Target (IrrE N-terminal-like domain-containing protein, Parcubacteria group; possibly one domain of it): MEEINEKARIGASRNLARDLIKKCKIKEIPISLRVIITYLQSTHNLGVYSSVNFSDKLSGILVTIEDETGTKRRDEIHYNENHNWHRKRFSIAHEIGHLLFNTSCGESRFDLYNSKSPNETEANQFASELLMPLSFLKTDFKKGKINIKDLAWKYIVSEEAMGWKIASTNLLGKI

Starting binder (a nanobody, 113 residues): QVQLQESGGGLVQAGGSLRLSCAASGNISSTNYMGWYRQAPGKEREFVAAIIFDVGINYADSVKGRFTISRDNAKNTVYLQMNSLKPEDTAVYYCASGGGKYWGQGTQVTVSS

Computed backbone of the complex, before any changes:
Amino acid sequence: MEEINEKARIGASRNLARDLIKKCKIKEIPISLRVIITYLQSTHNLGVYSSVNFSDKLSGILVTIEDETGTKRRDEIHYNENHNWHRKRFSIAHEIGHLLFNTSCGESRFDLYNSKSPNETEANQFASELLMPLSFLKTDFKKGKINIKDLAWKYIVSEEAMGWKIASTNLLGKI
Amino acid sequence: QVQLQESGGGLVQAGGSLRLSCAASGNISSTNYMGWYRQAPGKEREFVAAIIFDVGINYADSVKGRFTISRDNAKNTVYLQMNSLKPEDTAVYYCASGGGKYWGQGTQVTVSS
Repeated sequence: MEEINEKARIGASRNLARDLIKKCKIKEIPISLRVIITYLQSTHNLGVYSSVNFSDKLSGILVTIEDETGTKRRDEIHYNENHNWHRKRFSIAHEIGHLLFNTSCGESRFDLYNSKSPNETEANQFASELLMPLSFLKTDFKKGKINIKDLAWKYIVSEEAMGWKIASTNLLGKI
Repeated sequence: QVQLQESGGGLVQAGGSLRLSCAASGNISSTNYMGWYRQAPGKEREFVAAIIFDVGINYADSVKGRFTISRDNAKNTVYLQMNSLKPEDTAVYYCASGGGKYWGQGTQVTVSS
């Protein structure tokens, strides 16, 4: 596995989120994770479970298990029920990123807590674009809707996440 | 490669208890995620419980409050304590390790009414 790209593929991560939104025919904000999960379940054996028994430091995990028959794969997203609504949405979107990049949880605790790895960066960029699609944000900006608190409420994300999205895409400089 | 062996199944009356064990051997560094699944005749295999390193535990809604998953690191063994058993808990119970192709062969649990 020495050929694995050590740098995060930011553009690919964002494009994958945009493609999923198109495939799900989502036209409205806030992005419905239920619609996305239902779509993914049509092509994946995917379970999504909340838990009240997570460490506060663990937001979620994707686990991949293959059947003993050797022909079937099951993926499971487990997420922390005790986190607030926007954090849970981001956690689920993050694990969907891992599903689509086939970068589920490794076999060590290092993989769980290494927030700076290329795989974690890719999953974060995917989740950000999925929940805050750039095309929808550009439309809101053209309509003069640029207040970060109002946008975070509309998109059901944290104010911090919306702030970083706007800054990283230079939306204020593009108006 | 990890090898998983379930034990502790059997016949029990409704309301009774059983304790299932899943012993891991081989490359045991991969057993940091362990899950229990079950399959009743004519049904698909379903999630029951999981222990995620030392940081998380999860249960299916149908078993919450009745089943408890735990781990003995010294024995590299994961347990499923099954209390207040119901006839609908009757199934073959499988242990699985995340991050690979690691399933046990299953142990039968039969709950009589």

Numbering runs sequentially along each chain, so it differs from the usual antibody schemes. Everything below, structures and changes in binding alike, is a model's prediction; none of it has been observed in an experiment.

The site on the target is a set of strands with loops at their edges. Val63, Ile65 and Ile61 give it a greasy centre, with Glu76 and His78 alongside. The loop from Asn53 to Leu58 lies at one edge, the acidic run Glu66, Asp67 and Glu68 at another, and Glu107 to Arg109 nearby.

In the starting design, binder Tyr33 packs on Val63 and hydrogen-bonds to Glu76. Ile52 and Phe53 in CDR2 reach Phe54, Ile61 and Leu112, and Asp54 forms a salt bridge with Arg109. In CDR3, the backbone of Gly99 pairs with that of Thr64. Framework residues Tyr37, Phe47 and Trp103 also touch the target.

## Variant 1: Asn32 and Gly98

This variant has aspartate in place of Asn32 (CDR1) and serine in place of Gly98 (CDR3). It is predicted to bind more weakly, so the starting design remains the incumbent. There, the Asn32 side chain hydrogen-bonds to the backbone of target Glu107, and Gly98 lightly touches Val63, Thr64 and Ile65. The model does not place the variant with confidence, so its new contacts cannot be read. A negative charge near Glu107 may be unwelcome, but the two substitutions are not separated.

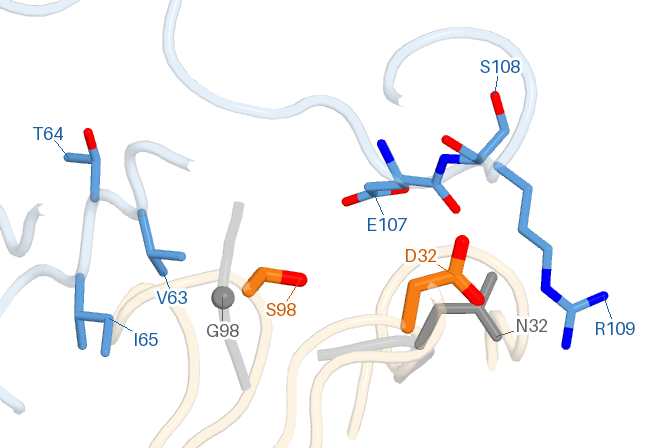
Aspartate in place of Asn32 and serine in place of Gly98, laid onto the earlier pose near target Thr64, Glu107 and Arg109; the old side chains are gray, the new ones orange and the target's residues blue. Here and below, any dashes link polar atoms that lie close in one sampled model; the text goes by what most predictions agree on, which may be fewer bonds.

## Variant 2: Asn32 and Ile57

Here arginine takes the place of Asn32, and glutamate that of Ile57 in CDR2. The variant is more likely to bind, by the model, and becomes the incumbent. Arg32 only grazes Glu107, though its positive charge may suit that neighbour. Ile57 packs on Asn53 and makes backbone hydrogen bonds to Ser51 and Asn53; Glu57 keeps only the one to Ser51. Phe53 also loses contacts with Ser108, Arg109 and Leu112, while Val55 and Asn58 gain packing on Phe54. The contacts alone do not explain the gain.

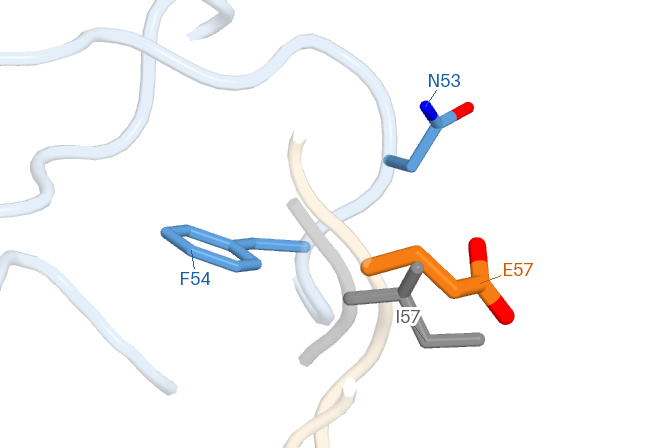
Glutamate in place of Ile57, near target Asn53 and Phe54.

## Variant 3: Tyr33 and Glu57

The substitutions are asparagine in place of Tyr33 and leucine in place of Glu57. By the model, this variant is much less likely to bind, and the incumbent stays. Tyr33 sits over the centre of the site, packing on Val63 and hydrogen-bonding to Glu76. Asparagine has no aromatic ring to cover Val63, which may be part of the loss. No dependable arrangement emerges for the variant, so the share due to Leu57 is unknown.

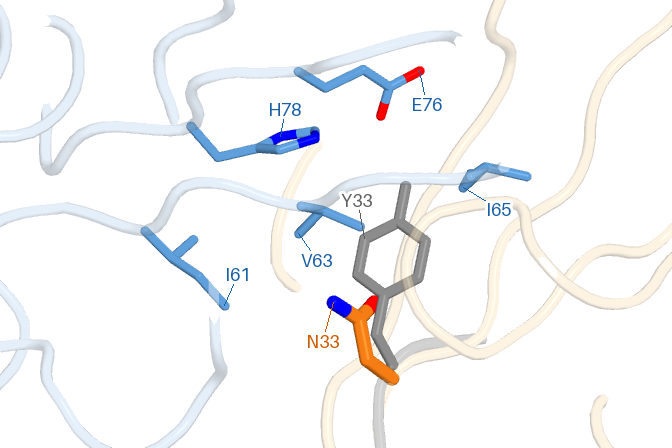
Asparagine in place of Tyr33, laid onto the earlier pose near target Val63, Glu76 and His78.

## Variant 4: Gly100 and Lys101

Two neighbours in CDR3 change: tyrosine in place of Gly100 and arginine in place of Lys101. The variant is predicted to bind far more weakly and is not carried forward. In the incumbent, the backbone of Gly100 hydrogen-bonds with the backbones of Thr64 and Glu66, while Lys101 brushes the acidic run from Glu66 to Glu68. Arginine keeps the positive charge there, so the bulk of Tyr100 against the strand is the likelier problem. With the pose uncertain, that remains an inference.

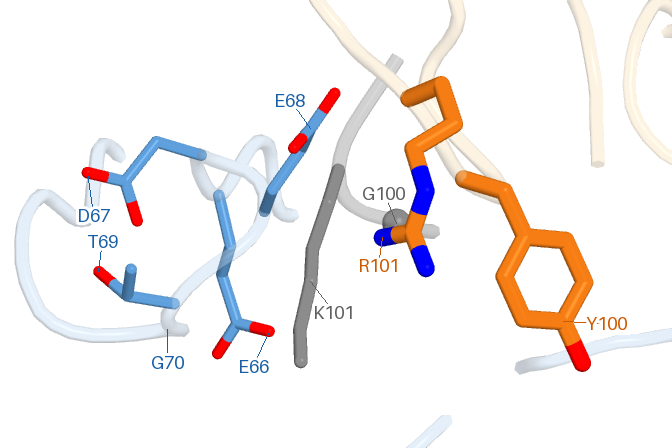
Tyrosine in place of Gly100 and arginine in place of Lys101, near target Glu66, Asp67 and Glu68.

## Variant 5: Ile52 and Gly99

Tyrosine replaces Ile52 in CDR2, and histidine replaces Gly99 in CDR3. Much weaker binding is predicted, and the incumbent holds its place. Ile52 packs on Phe54 and Ile61, while the backbone of Gly99 pairs with that of Thr64. Both new side chains are larger and may crowd these close contacts. The model gives no reliable placement to show which matters more.

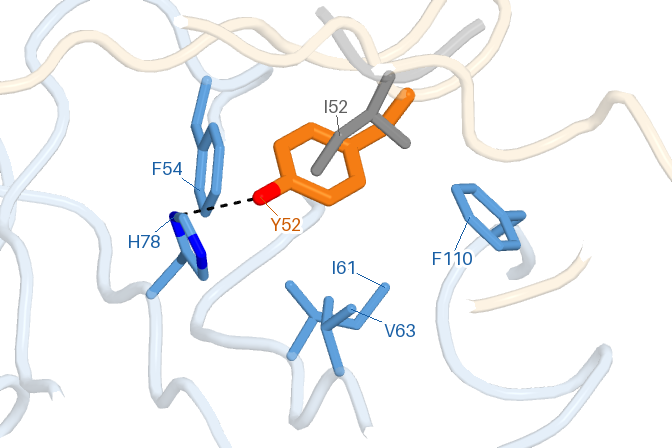
Tyrosine in place of Ile52, near target Phe54, Ile61 and His78.

## Variant 6: Gly98 and Gly99

Asparagine stands in place of Gly98 and serine in place of Gly99. The variant is less likely to bind, by the model, and the incumbent is unchanged. Asn98 makes only slight contact with Thr64, much as Gly98 did with Val63. Ser99 lies near Thr64, Ile65 and Glu66 but no longer forms the backbone hydrogen bond with Thr64. Losing that strand pairing may account for the result, though either substitution could have disturbed it.

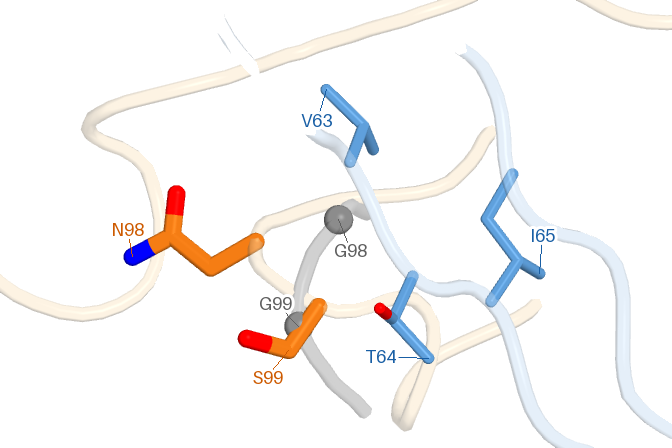
Asparagine in place of Gly98 and serine in place of Gly99, near target Val63, Thr64 and Ile65.

## Variant 7: Tyr33 and Gly100

This pair puts methionine in place of Tyr33 and asparagine in place of Gly100. It is predicted to bind far more weakly, and the incumbent stays. Methionine is greasy enough for Val63 but cannot replace the hydrogen bond from Tyr33 to Glu76, a plausible part of the loss. Asn100 adds a side chain where the glycine backbone pairs with Thr64 and Glu66. The pose is too uncertain to divide the blame.

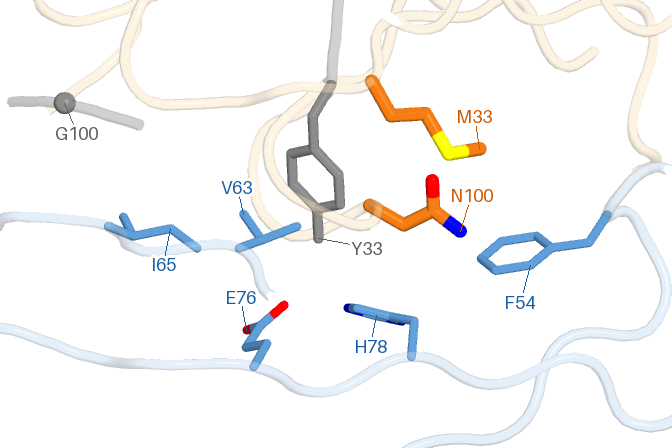
Methionine in place of Tyr33 and asparagine in place of Gly100, near target Val63, Ile65 and Glu76.

## Variant 8: Glu57 and Gly100

Threonine takes the place of Glu57, and leucine that of Gly100. By the model, the variant is less likely to bind, and it is set aside. Thr57 keeps the backbone hydrogen bond to Ser51 and adds a backbone pairing with Asn53. In CDR3, however, Leu100 merely touches Glu66, and the backbone bonds of residues 99 and 100 to the target strand disappear. The damage therefore appears on the CDR3 side, perhaps because leucine's bulk does not fit there.

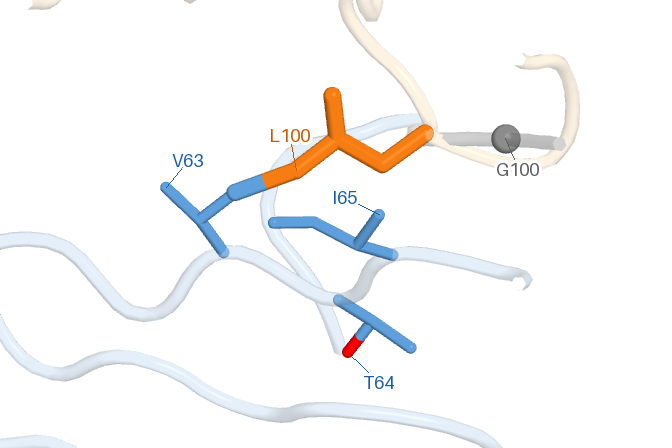
Leucine in place of Gly100, near target Val63, Thr64 and Ile65.

## Variant 9: Glu57 and Asn58

Alanine replaces Glu57 and aspartate replaces Asn58, both in CDR2. Far weaker binding is predicted, so the incumbent remains. The Asn58 side chain hydrogen-bonds to the backbone of Ser50 and to His78, and the residue packs on Ser51 and Phe54. Aspartate is similar in size but charged, which may upset that network. The model settles on no clear pose, and the effect of Ala57 cannot be separated.

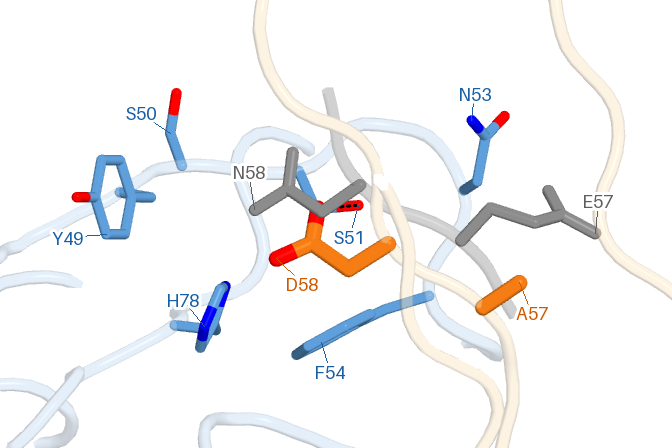
Alanine in place of Glu57 and aspartate in place of Asn58, near target Ser50, Phe54 and His78.

## Variant 10: Asn58 and Gly99

Serine goes in at two places, for Asn58 and for Gly99. The variant is predicted to bind more tightly and becomes the incumbent. Ser58 hydrogen-bonds to Ser51 and His78, giving up the bond to Ser50 and the packing on Phe54. The backbone of Ser99 now pairs with Glu66 instead of Thr64. The whole pose shifts: binder Arg45 gains a salt bridge with Glu68, and Tyr33 gains packing on Ile65. That new pairing of opposite charges may help, but neither serine can be credited alone.

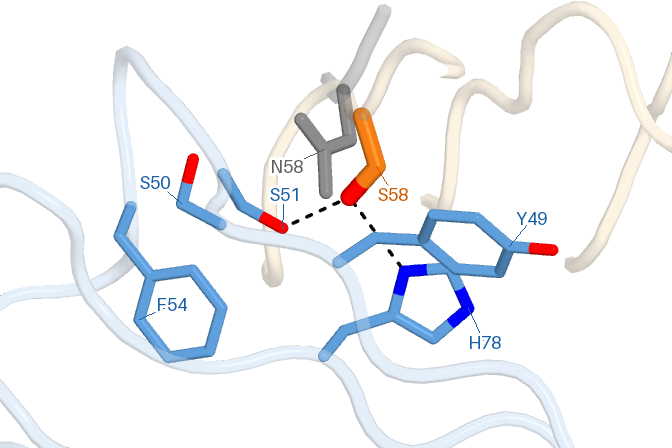
Serine in place of Asn58, near target Ser51, Phe54 and His78.

## Variant 11: Val55 and Lys101

Arginine appears twice, in place of Val55 in CDR2 and of Lys101 in CDR3. This variant is more likely to bind, by the model, and is the new incumbent. Val55 packs on Phe54, Leu58 and Ile61; Arg55 trades this for a side-chain hydrogen bond to the backbone of Asn53. Lys101 only skims Glu66, whereas Arg101 lies along Glu66 to Gly70 and hydrogen-bonds to the backbone of Thr69. Its positive charge beside three acids is a likely source of the gain, although the two arginines arrive together.

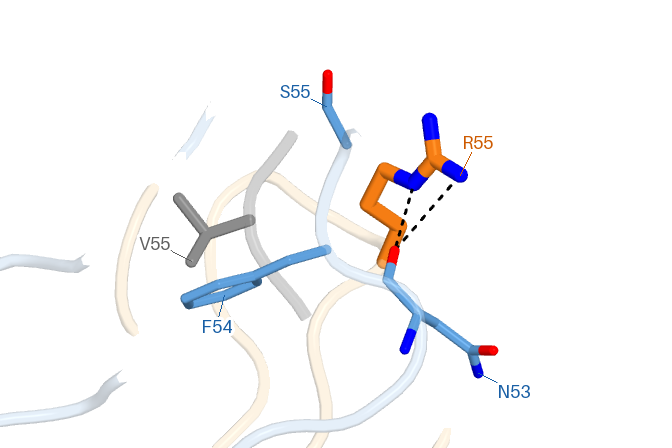
Arginine in place of Val55, with the old binder laid onto the new pose near target Asn53, Phe54 and Ser55.

## Variant 12: Ser99 and Gly100

Proline replaces Ser99, and glutamate replaces Gly100. The variant is predicted to bind far more weakly; the incumbent stays. Pro99 packs on Phe110, which Ser99 only touches, yet Glu100 finds no lasting partner. Elsewhere, Arg55 loses its bond to the Asn53 backbone, and Tyr33 and Phe53 lose packing. A negative charge close to Glu66 may be part of the trouble.

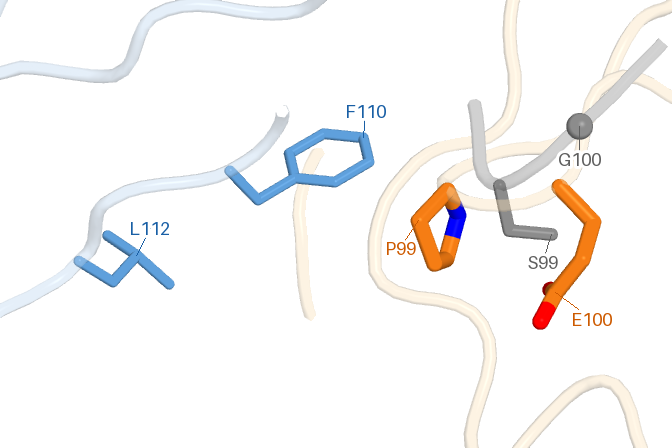
Proline in place of Ser99 and glutamate in place of Gly100, near target Phe110 and Leu112.

## Variant 13: Ile52 and Phe53

Two greasy CDR2 residues change, with asparagine in place of Ile52 and valine in place of Phe53. The variant is less likely to bind, by the model, and the incumbent is kept. Asn52 still packs on Phe54 but loses His78. Phe53 covers Leu58 and Ile61, and Val53 holds neither steadily, probably because it is smaller. Arg55 also loses its bond to Asn53.

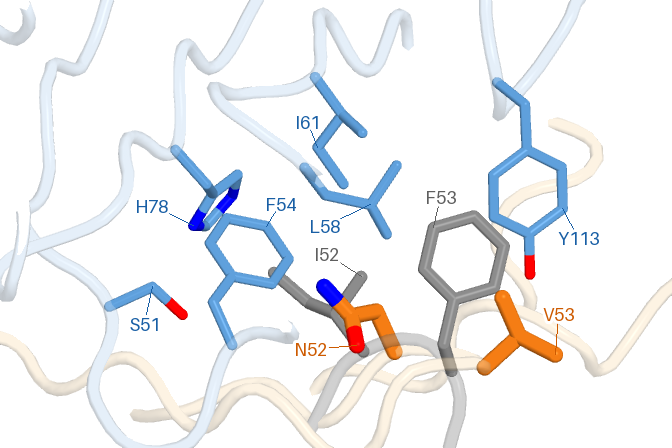
Asparagine in place of Ile52 and valine in place of Phe53, near target Phe54, Leu58 and Ile61.

## Variant 14: Ile52 and Glu57

The substitutions are serine in place of Ile52 and tryptophan in place of Glu57. Much weaker binding is predicted, and the incumbent stands. Trp57 packs on Asn53, Phe54 and Ser55, more than Glu57 touches, but the binder adopts a different pose. Ser52 gives up Phe54 and His78 for a faint touch on Leu58. Serine is probably too small and polar for this greasy spot, and the added tryptophan contacts do not make up for the change.

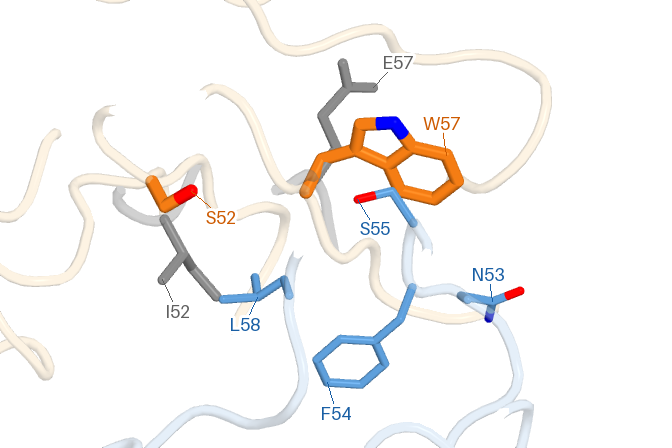
Serine in place of Ile52 and tryptophan in place of Glu57, with the old binder laid onto the new pose near target Phe54, Ser55 and Leu58.

## Variant 15: Ser58 and Arg101

Threonine takes the place of Ser58, and serine that of Arg101. The variant is predicted to bind more weakly and is dropped. Thr58 keeps the hydrogen bonds to Ser51 and His78 and even adds packing on Tyr49 and His78. Ser101 keeps only a light touch on Glu66, losing the rest of the acidic run and the bond to Thr69. Loss of the long, charged side chain is the likelier cause, though not an isolated one.

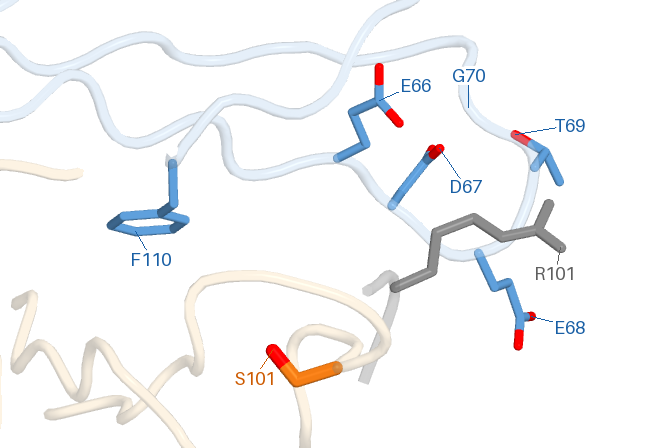
Serine in place of Arg101, near target Glu66, Asp67 and Glu68.

## Variant 16: Ser58 and Arg101

Now glutamine replaces Ser58, and glycine replaces Arg101. By the model, the variant is much less likely to bind, and the incumbent remains. Glycine offers neither charge nor reach to the acids at Glu66 to Glu68, which probably costs binding. Gln58 is also bulkier than the serine that bonds to Ser51 and His78. No trustworthy pose is available to weigh one against the other.

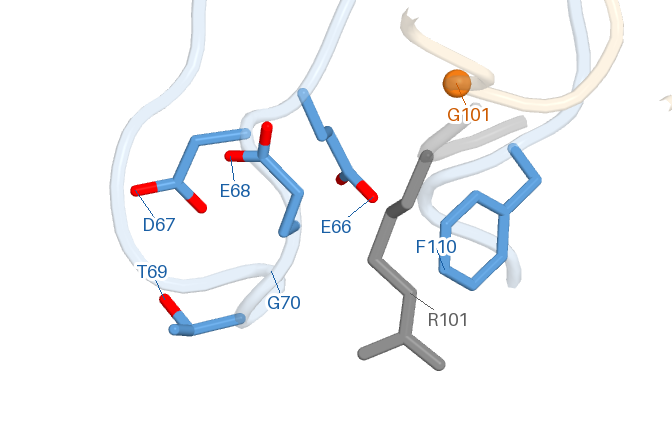
Glycine in place of Arg101, laid onto the earlier pose near target Glu66, Asp67 and Glu68.

## Variant 17: Ile52 and Gly98

Aspartate stands in place of Ile52 and leucine in place of Gly98. The variant is predicted to bind far more weakly and is not kept. Ile52 packs on Phe54 and His78, and a charged side chain is poorly suited to Phe54. Gly98 sits lightly against Thr64, Ile65, Phe110 and Leu112, where leucine may be too large. The modelled placement is not firm enough to say more.

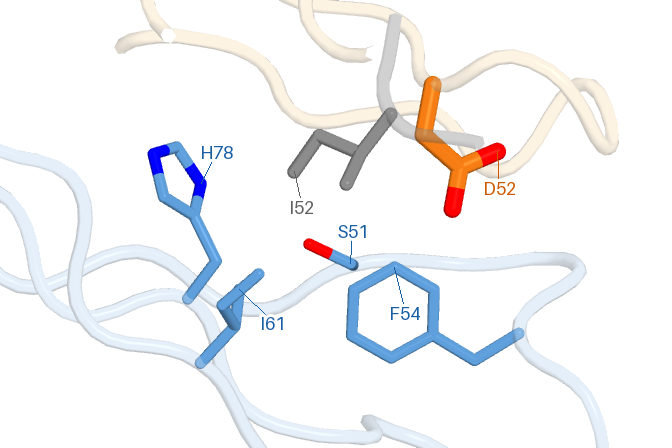
Aspartate in place of Ile52, laid onto the earlier pose near target Phe54, Ile61 and His78.

## Variant 18: Ser58 and Ser99

Glutamate replaces Ser58, and phenylalanine replaces Ser99. This variant is much less likely to bind, by the model, so the incumbent stays. Ser58 hydrogen-bonds to Ser51 and His78, while Ser99 just meets Phe110. Both replacements are much larger and may not fit, but the model's uncertainty about the pose leaves their separate effects open.

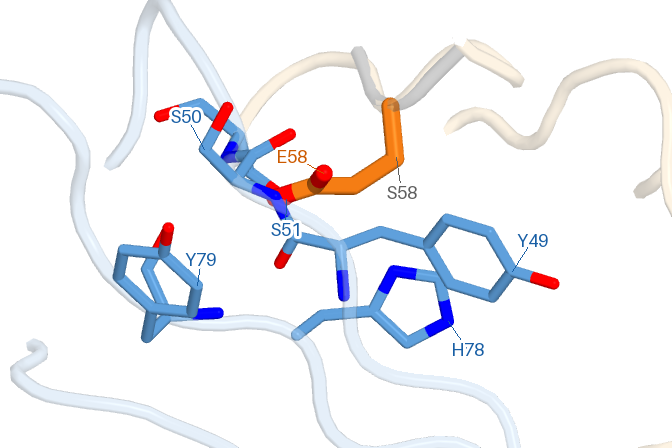
Glutamate in place of Ser58, laid onto the earlier pose near target Ser50, Ser51 and His78.

## The final design

The best design is variant 11, which carries Arg32, Arg55, Glu57, Ser58, Ser99 and Arg101. It is predicted to bind far more tightly than the starting design, and its interface is modelled with confidence.

Final binder: QVQLQESGGGLVQAGGSLRLSCAASGNISSTRYMGWYRQAPGKEREFVAAIIFDRGESYADSVKGRFTISRDNAKNTVYLQMNSLKPEDTAVYYCASGSGRYWGQGTQVTVSS

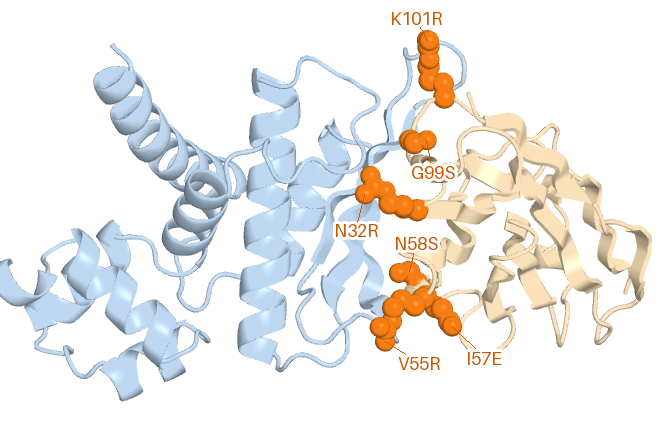
The whole final complex, with the target pale blue, the binder pale orange and the side chains that differ from the start shown as orange spheres.

## What this target wants from a binder

The predictions favor an aromatic residue with a hydrogen-bonding group at position 33, where tyrosine covers Val63 and Ile65 and bonds to Glu76. Asparagine and methionine both fare far worse there, each alongside another substitution. They also favor a greasy side chain at 52: tyrosine, asparagine, serine and aspartate all lose, so size and polarity both seem to matter. Phenylalanine at 53 suits Leu58 and Ile61, on the evidence of a single paired variant.

Position 101 calls for a long, positive side chain facing Glu66, Asp67 and Glu68. Arginine is in the best design, and variants with serine or glycine there do worse. At 58, a small hydroxyl residue reaches Ser51 and His78; serine is favored, threonine keeps those bonds, and the variants with aspartate, glutamine or glutamate fare far worse.

Glycine looks safest at 98 and 100, since every variant with a substitution at either position loses. At 99, serine wins in one setting and loses in another, while histidine, proline and phenylalanine appear only in losing variants. Arginine at 32 and 55 and glutamate at 57 belong to winning pairs, so their own shares are unproven. Above all, the predictions advise against bulk where CDR3 runs along the strand, and against negative charge near the acidic run.